Student: What is the starting design, and how does it sit on its target?

The target, a cupin domain-containing protein from Aquimarina: MKIFFVCIVSFLSLCNIQAQGLLKDVNSIQPDEEFDNILVKKIYSDKNASTFVIWIKKGVKPHKHLEHTEQVHILEGKAEMILGDQKLLVKAGDWITIPEQTIHAVKVIEELKVISI

The starting design, a 72-residue minibinder: GNPVYYNMSFDKFSKYPDIIKERAEETGPGLVNRYLIKFFEALEERGLGDDITDEEFQEILDEVEEEVKAEQ

Tutor: All structures and outcomes here are predictions, with no measured affinity behind them. A short binder strand and the following loop form backbone hydrogen bonds with target Pro62 and Lys64. The binder's first helix covers target Ile82 and reaches Lys87 and Lys107, while its second lies against Gly84 and Ile103. In our discussion, positions up to 40 are the binder's and higher ones the target's, unless stated otherwise.

Student: How does the first trial, Phe13Leu/Lys21Glu, compare with this parent sequence?

Tutor: It is far inferior by the score, with no reliable pose. In the first helix, Phe13 packs against Pro62, Ile82 and Ile103, and Lys21 forms a salt bridge with Asp85. Glutamate might repel that aspartate, but the two substitutions cannot be judged separately.

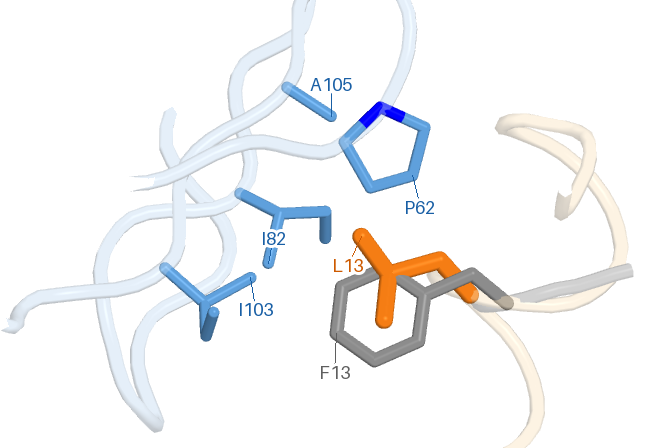
Phe13Leu beside target Pro62, Ile82 and Ile103, with the old side chain gray, the new one orange and target residues blue, as in all close-ups. Each close-up shows one of several predicted models, with close polar atoms joined by dashes; the text counts only contacts that most of the models share.

Student: What about Pro3Asn?

Tutor: The score is essentially level, so the parent sequence stays. In the strand, proline's packing on His65 becomes a hydrogen bond from asparagine. Val4 and Tyr6 gain packing, but the second helix loses contacts with Ile103, perhaps offsetting the gains.

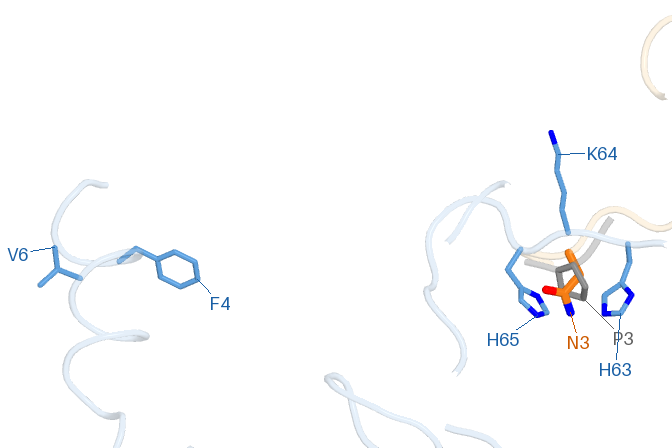
Pro3Asn near target His63, Lys64 and His65.

Student: And Tyr6His/Asp18Tyr?

Tutor: That pair is far inferior by the score, and no placement is dependable. Loop residue Tyr6 rests against His63, Lys64 and Ile103, while Asp18 in the first helix pairs with Lys87. Either the smaller ring or the missing charge could be responsible.

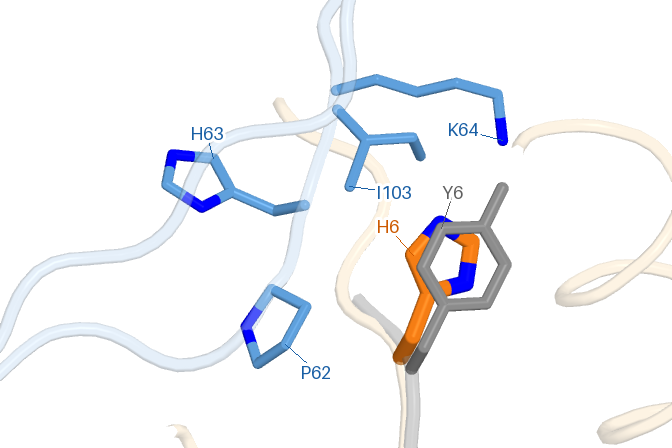
Tyr6His with target Pro62, His63, Lys64 and Ile103.

Student: How does Val4Glu fare?

Tutor: It is inferior by the score. Glutamate keeps valine's backbone bond to Lys64 and its packing on Leu66, and adds a salt bridge to Lys64. However, Asn2 loses its backbone bond to Leu66. Valine favors strands, so it may hold this segment in shape better.

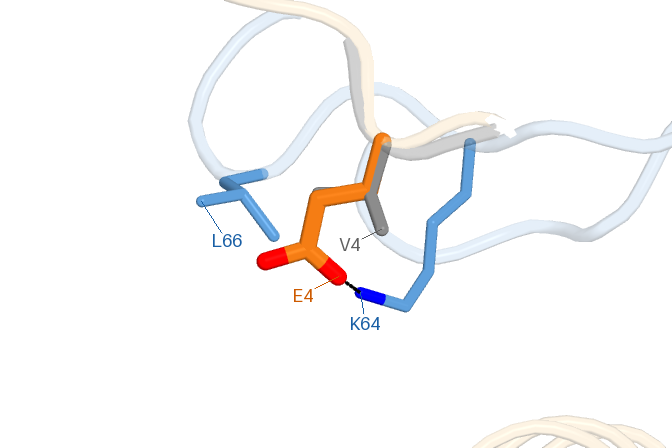
Val4Glu beside target Lys64 and Leu66.

Student: What happens with Phe10His/Phe13Tyr?

Tutor: By the score it is far inferior, and its pose is uncertain. Phe10, in the first helix, lies across two target strands, from Glu80 to Ile82 and Ala105 to Lys107. Both substitutions bring polar groups into largely nonpolar packing, a plausible cost that cannot be assigned to either alone.

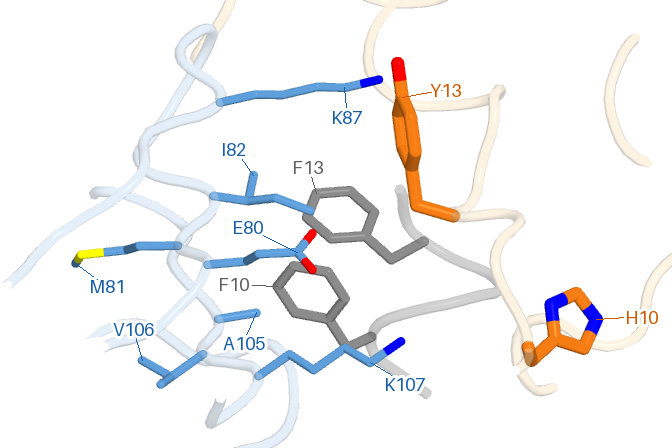
Phe10His/Phe13Tyr overlaid on the parent sequence's pose, near target Ile82, Ala105 and Lys107.

Student: And Tyr5Ile/Lys21Tyr?

Tutor: This variant is far inferior by the score and has no convincing placement. It removes both the strand's aromatic ring against His63 and the positive charge facing Asp85. Either could matter.

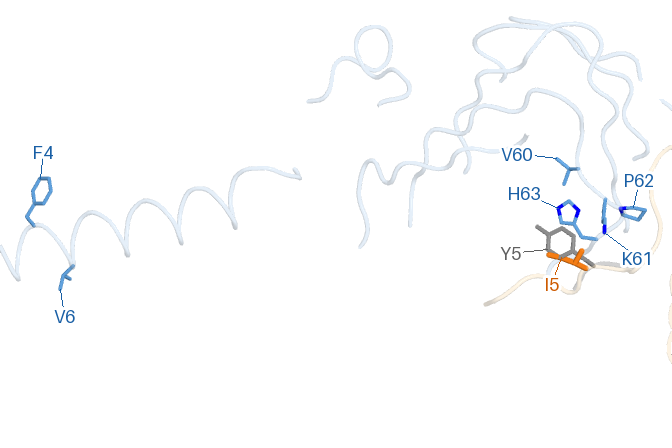
Tyr5Ile near target Lys61, Pro62 and His63.

Student: What does Met8Glu do?

Tutor: It proves far inferior by the score, leaving the pose unresolved. Met8 sits in a loop and only grazes Lys61 and Pro62, so its target contacts do not explain the result.

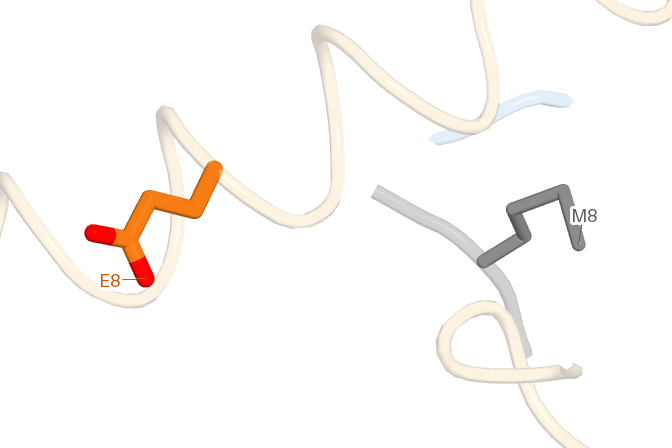
Met8Glu overlaid on the parent sequence's pose, with no target residue close enough to draw.

Student: How about Asp11Phe?

Tutor: The score marks it far inferior, and no trustworthy pose emerges. Asp11, in the first helix, forms a salt bridge with Lys107. Phenylalanine cannot, and since this is the only substitution, the result suggests that an acidic side chain suits the site.

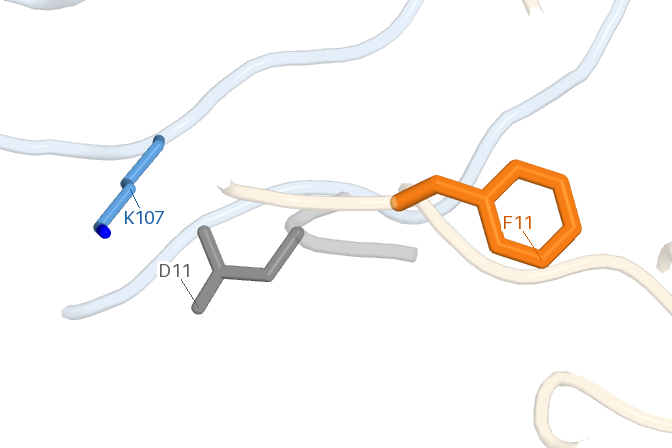
Asp11Phe overlaid on the parent sequence's pose, beside target Lys107.

Student: And Phe13Arg?

Tutor: It is far inferior by the score, again without a dependable pose. Pro62, Ile82 and Ile103 offer a hydrocarbon surface, which probably cannot compensate for burying arginine's charge.

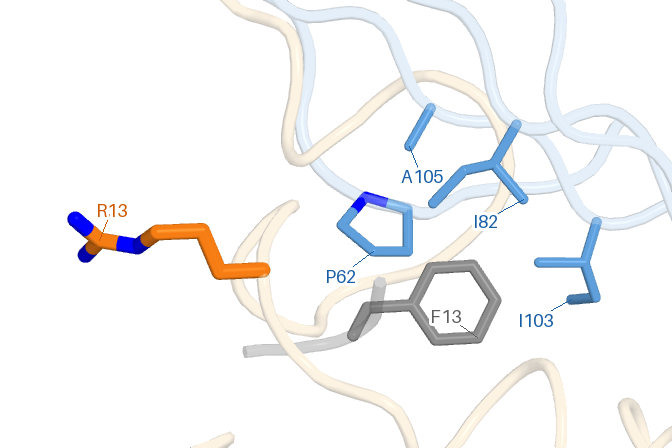
Phe13Arg overlaid on the parent sequence's pose, near target Pro62, Ile82 and Ile103.

Student: What comes of Phe40Leu?

Tutor: It is far superior by the score and becomes the parent sequence. In the second helix, phenylalanine touches Pro62 and Ile103, whereas leucine touches only Ile103. Pro17 also loses its packing on Lys87. These losses do not explain the gain, though a smaller hydrophobic side chain may fit more comfortably.

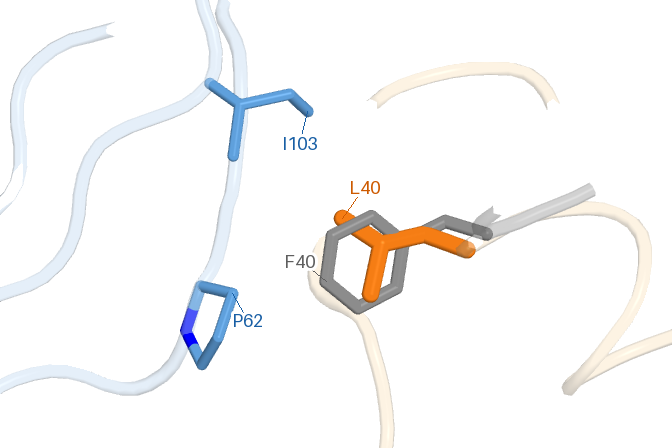
Phe40Leu beside target Pro62 and Ile103.

Student: With Leu40 in place, how does Leu36Met do?

Tutor: By the score, it is inferior. Both side chains pack from the second helix onto Gly84 and Ile103, so the contacts offer no explanation. Methionine's greater flexibility may cost more to restrain.

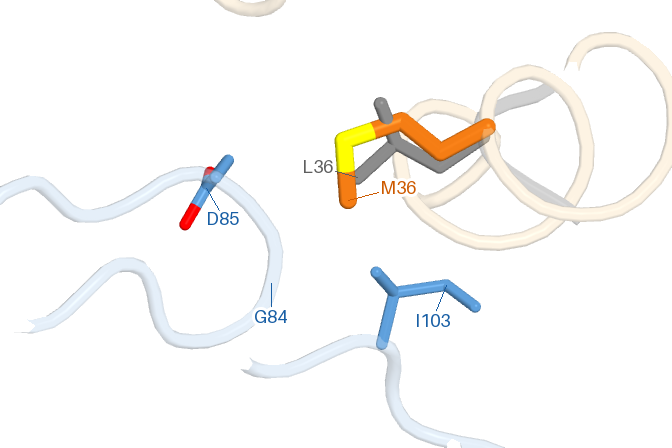
Leu36Met near target Gly84, Asp85 and Ile103.

Student: And Phe10Leu/Ser14Tyr?

Tutor: The combination is far inferior by the score. Leu10 keeps Val106 and Lys107 and reaches Gly59, but gives up Glu80, Met81, Ile82 and Ala105. Tyr14 trades serine's backbone hydrogen bond to Lys87 for a bond to the Glu80 backbone, and packs on Glu80, Ile82 and Lys107. Phe13 also leaves Ile103. Tyrosine may be a poor replacement for Phe10's coverage, though neither substitution is isolated.

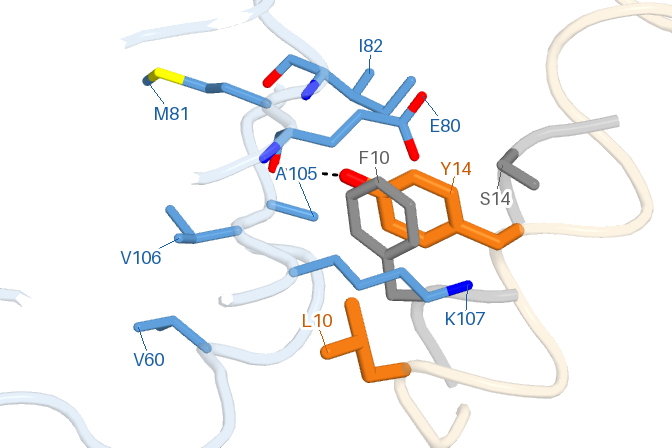
Phe10Leu/Ser14Tyr with target Glu80, Ile82, Val106 and Lys107.

Student: What about Val4Met/Ser14Pro?

Tutor: It comes out far inferior by the score, with no settled pose. Methionine replaces the strand-favoring valine against Leu66, and proline, which lacks a backbone amide hydrogen, may distort the first helix near Lys87. Either could be at fault.

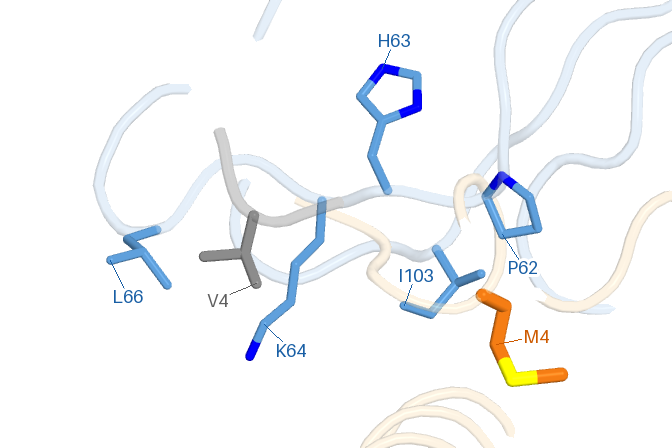
Val4Met overlaid on the parent sequence's pose, near target Lys64 and Leu66.

Student: How does Phe10Met/Asp18Arg fare?

Tutor: This too is far inferior by the score and cannot be placed reliably. The flat ring spanning two target strands becomes a flexible chain, and the acid paired with Lys87 becomes a positive charge. Both are plausible liabilities.

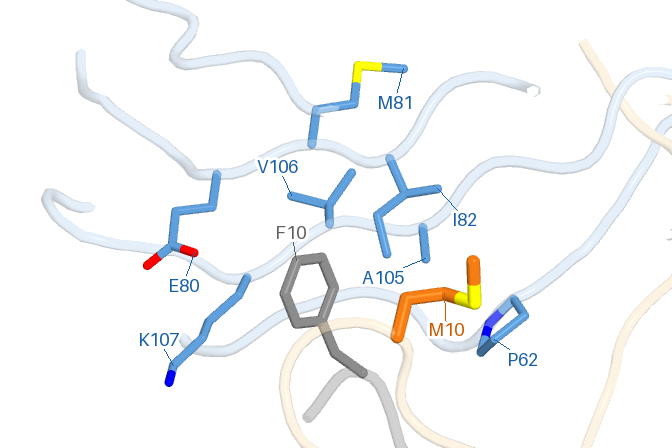
Phe10Met overlaid on the parent sequence's pose, near target Ile82, Ala105 and Lys107.

Student: And Gly1Tyr/Tyr5Leu?

Tutor: The score rates it far inferior. At the binder's tip, Tyr1 packs against His65 and His68, which glycine only brushes, and Leu5 still contacts His63. The contacts do not account for the drop, although an aromatic ring may suit His63 better.

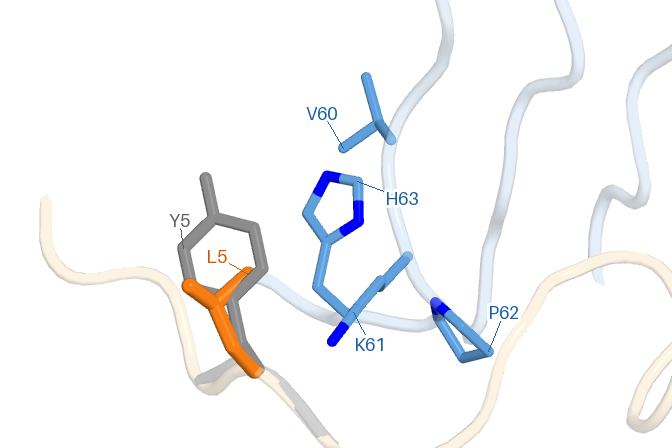
Tyr5Leu near target Lys61, Pro62 and His63.

Student: What happens with Tyr5Ser/Asn33Gln?

Tutor: It is far inferior by the score. Ser5 hardly reaches His63. In the second helix, Gln33 keeps asparagine's packing on Thr102 and its hydrogen bond to the Ile103 backbone, but misses the Gln101 backbone. Pro17 also loses Ile82, and Leu36 loses Ile103. Either substitution could be loosening the fit.

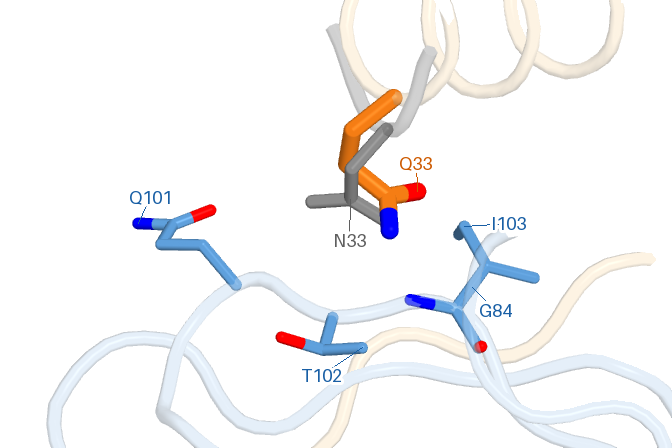
Asn33Gln with target Gln101, Thr102 and Ile103.

Student: How about Phe13Leu/Pro17Tyr?

Tutor: By the score it is far superior, and both substitutions enter the parent sequence. Leu13 keeps Pro62 and Ile82 but releases Ile103. Where Pro17 touches only Ile82, Tyr17 also packs on Lys87 and hydrogen-bonds to the backbone of Gly84, Asp85 and Gln86. Lys21 gains a bond to the Asp85 backbone and Asn33 packs on Gly84, while Ser14 loses its bond to Lys87.

Tyrosine's ring and hydroxyl appear well suited to this turn, but the credit belongs to the pair. Leu13 also appears in the first trial, so its effect evidently has to be read alongside the other substitutions.

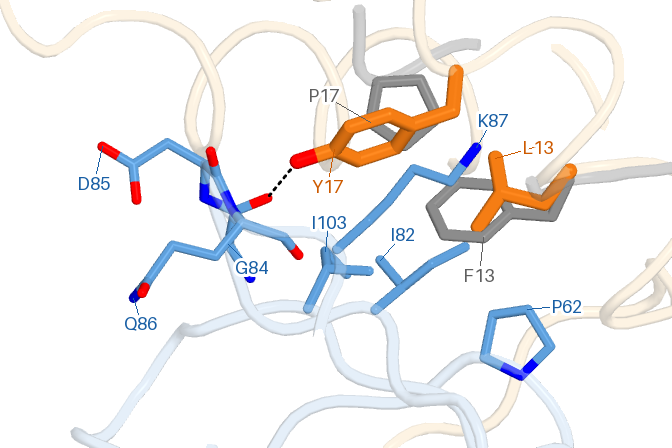
Phe13Leu/Pro17Tyr with target Pro62, Ile82, Gly84, Asp85, Gln86 and Lys87.

Student: And Asn33Tyr?

Tutor: Against the new parent sequence, it is far inferior by the score. Tyr33 still bonds to the Gln101 and Ile103 backbones and touches Gly84, but its packing shifts from Thr102 to Ile103. Despite some gains for Tyr6 and Tyr17, the latter loses Ile82 and its bond to Gly84, and Lys21 loses its bond to the Asp85 backbone. The bulkier side chain may disturb the neighboring network.

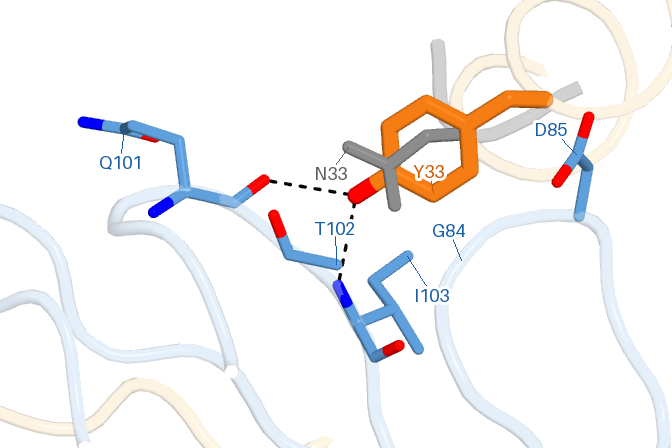
Asn33Tyr near target Gly84, Gln101, Thr102 and Ile103.

Student: Which design is best overall?

Tutor: The one carrying Phe13Leu/Pro17Tyr/Phe40Leu. It is far superior to the start by the score, and its interface is predicted with confidence.

Its sequence is: GNPVYYNMSFDKLSKYYDIIKERAEETGPGLVNRYLIKFLEALEERGLGDDITDEEFQEILDEVEEEVKAEQ

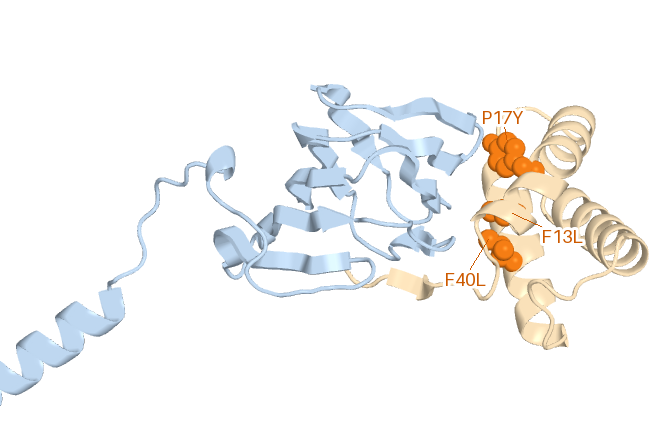
The whole final complex, with the target pale blue, the binder pale orange and side chains that differ from the start as orange spheres.

Student: So what does this target want from a binder?

Tutor: The predictions favor backbone pairing with Pro62 and Lys64, with strand-friendly Val4 against Leu66 and aromatic Tyr5 and Tyr6 around His63. They favor a broad nonpolar ring at position 10, Leu13 together with Tyr17 around Ile82 and the adjoining turn, and compact Asn33 bonding to the target backbone. Leucine is preferred at 36 and 40, covering Ile103 alongside Ile37. Asp11 and Asp18 complement Lys107 and Lys87, and Lys21 meets Asp85. The evidence at 5, 6, 10, 17, 18 and 21 comes only from paired substitutions, so those preferences are less certain.

The predictions argue against glutamate at 4 or 8, arginine in the nonpolar patch at 13, removing the acid at 11, and extra bulk at 33 or 40, even where the larger side chain touches more of the target.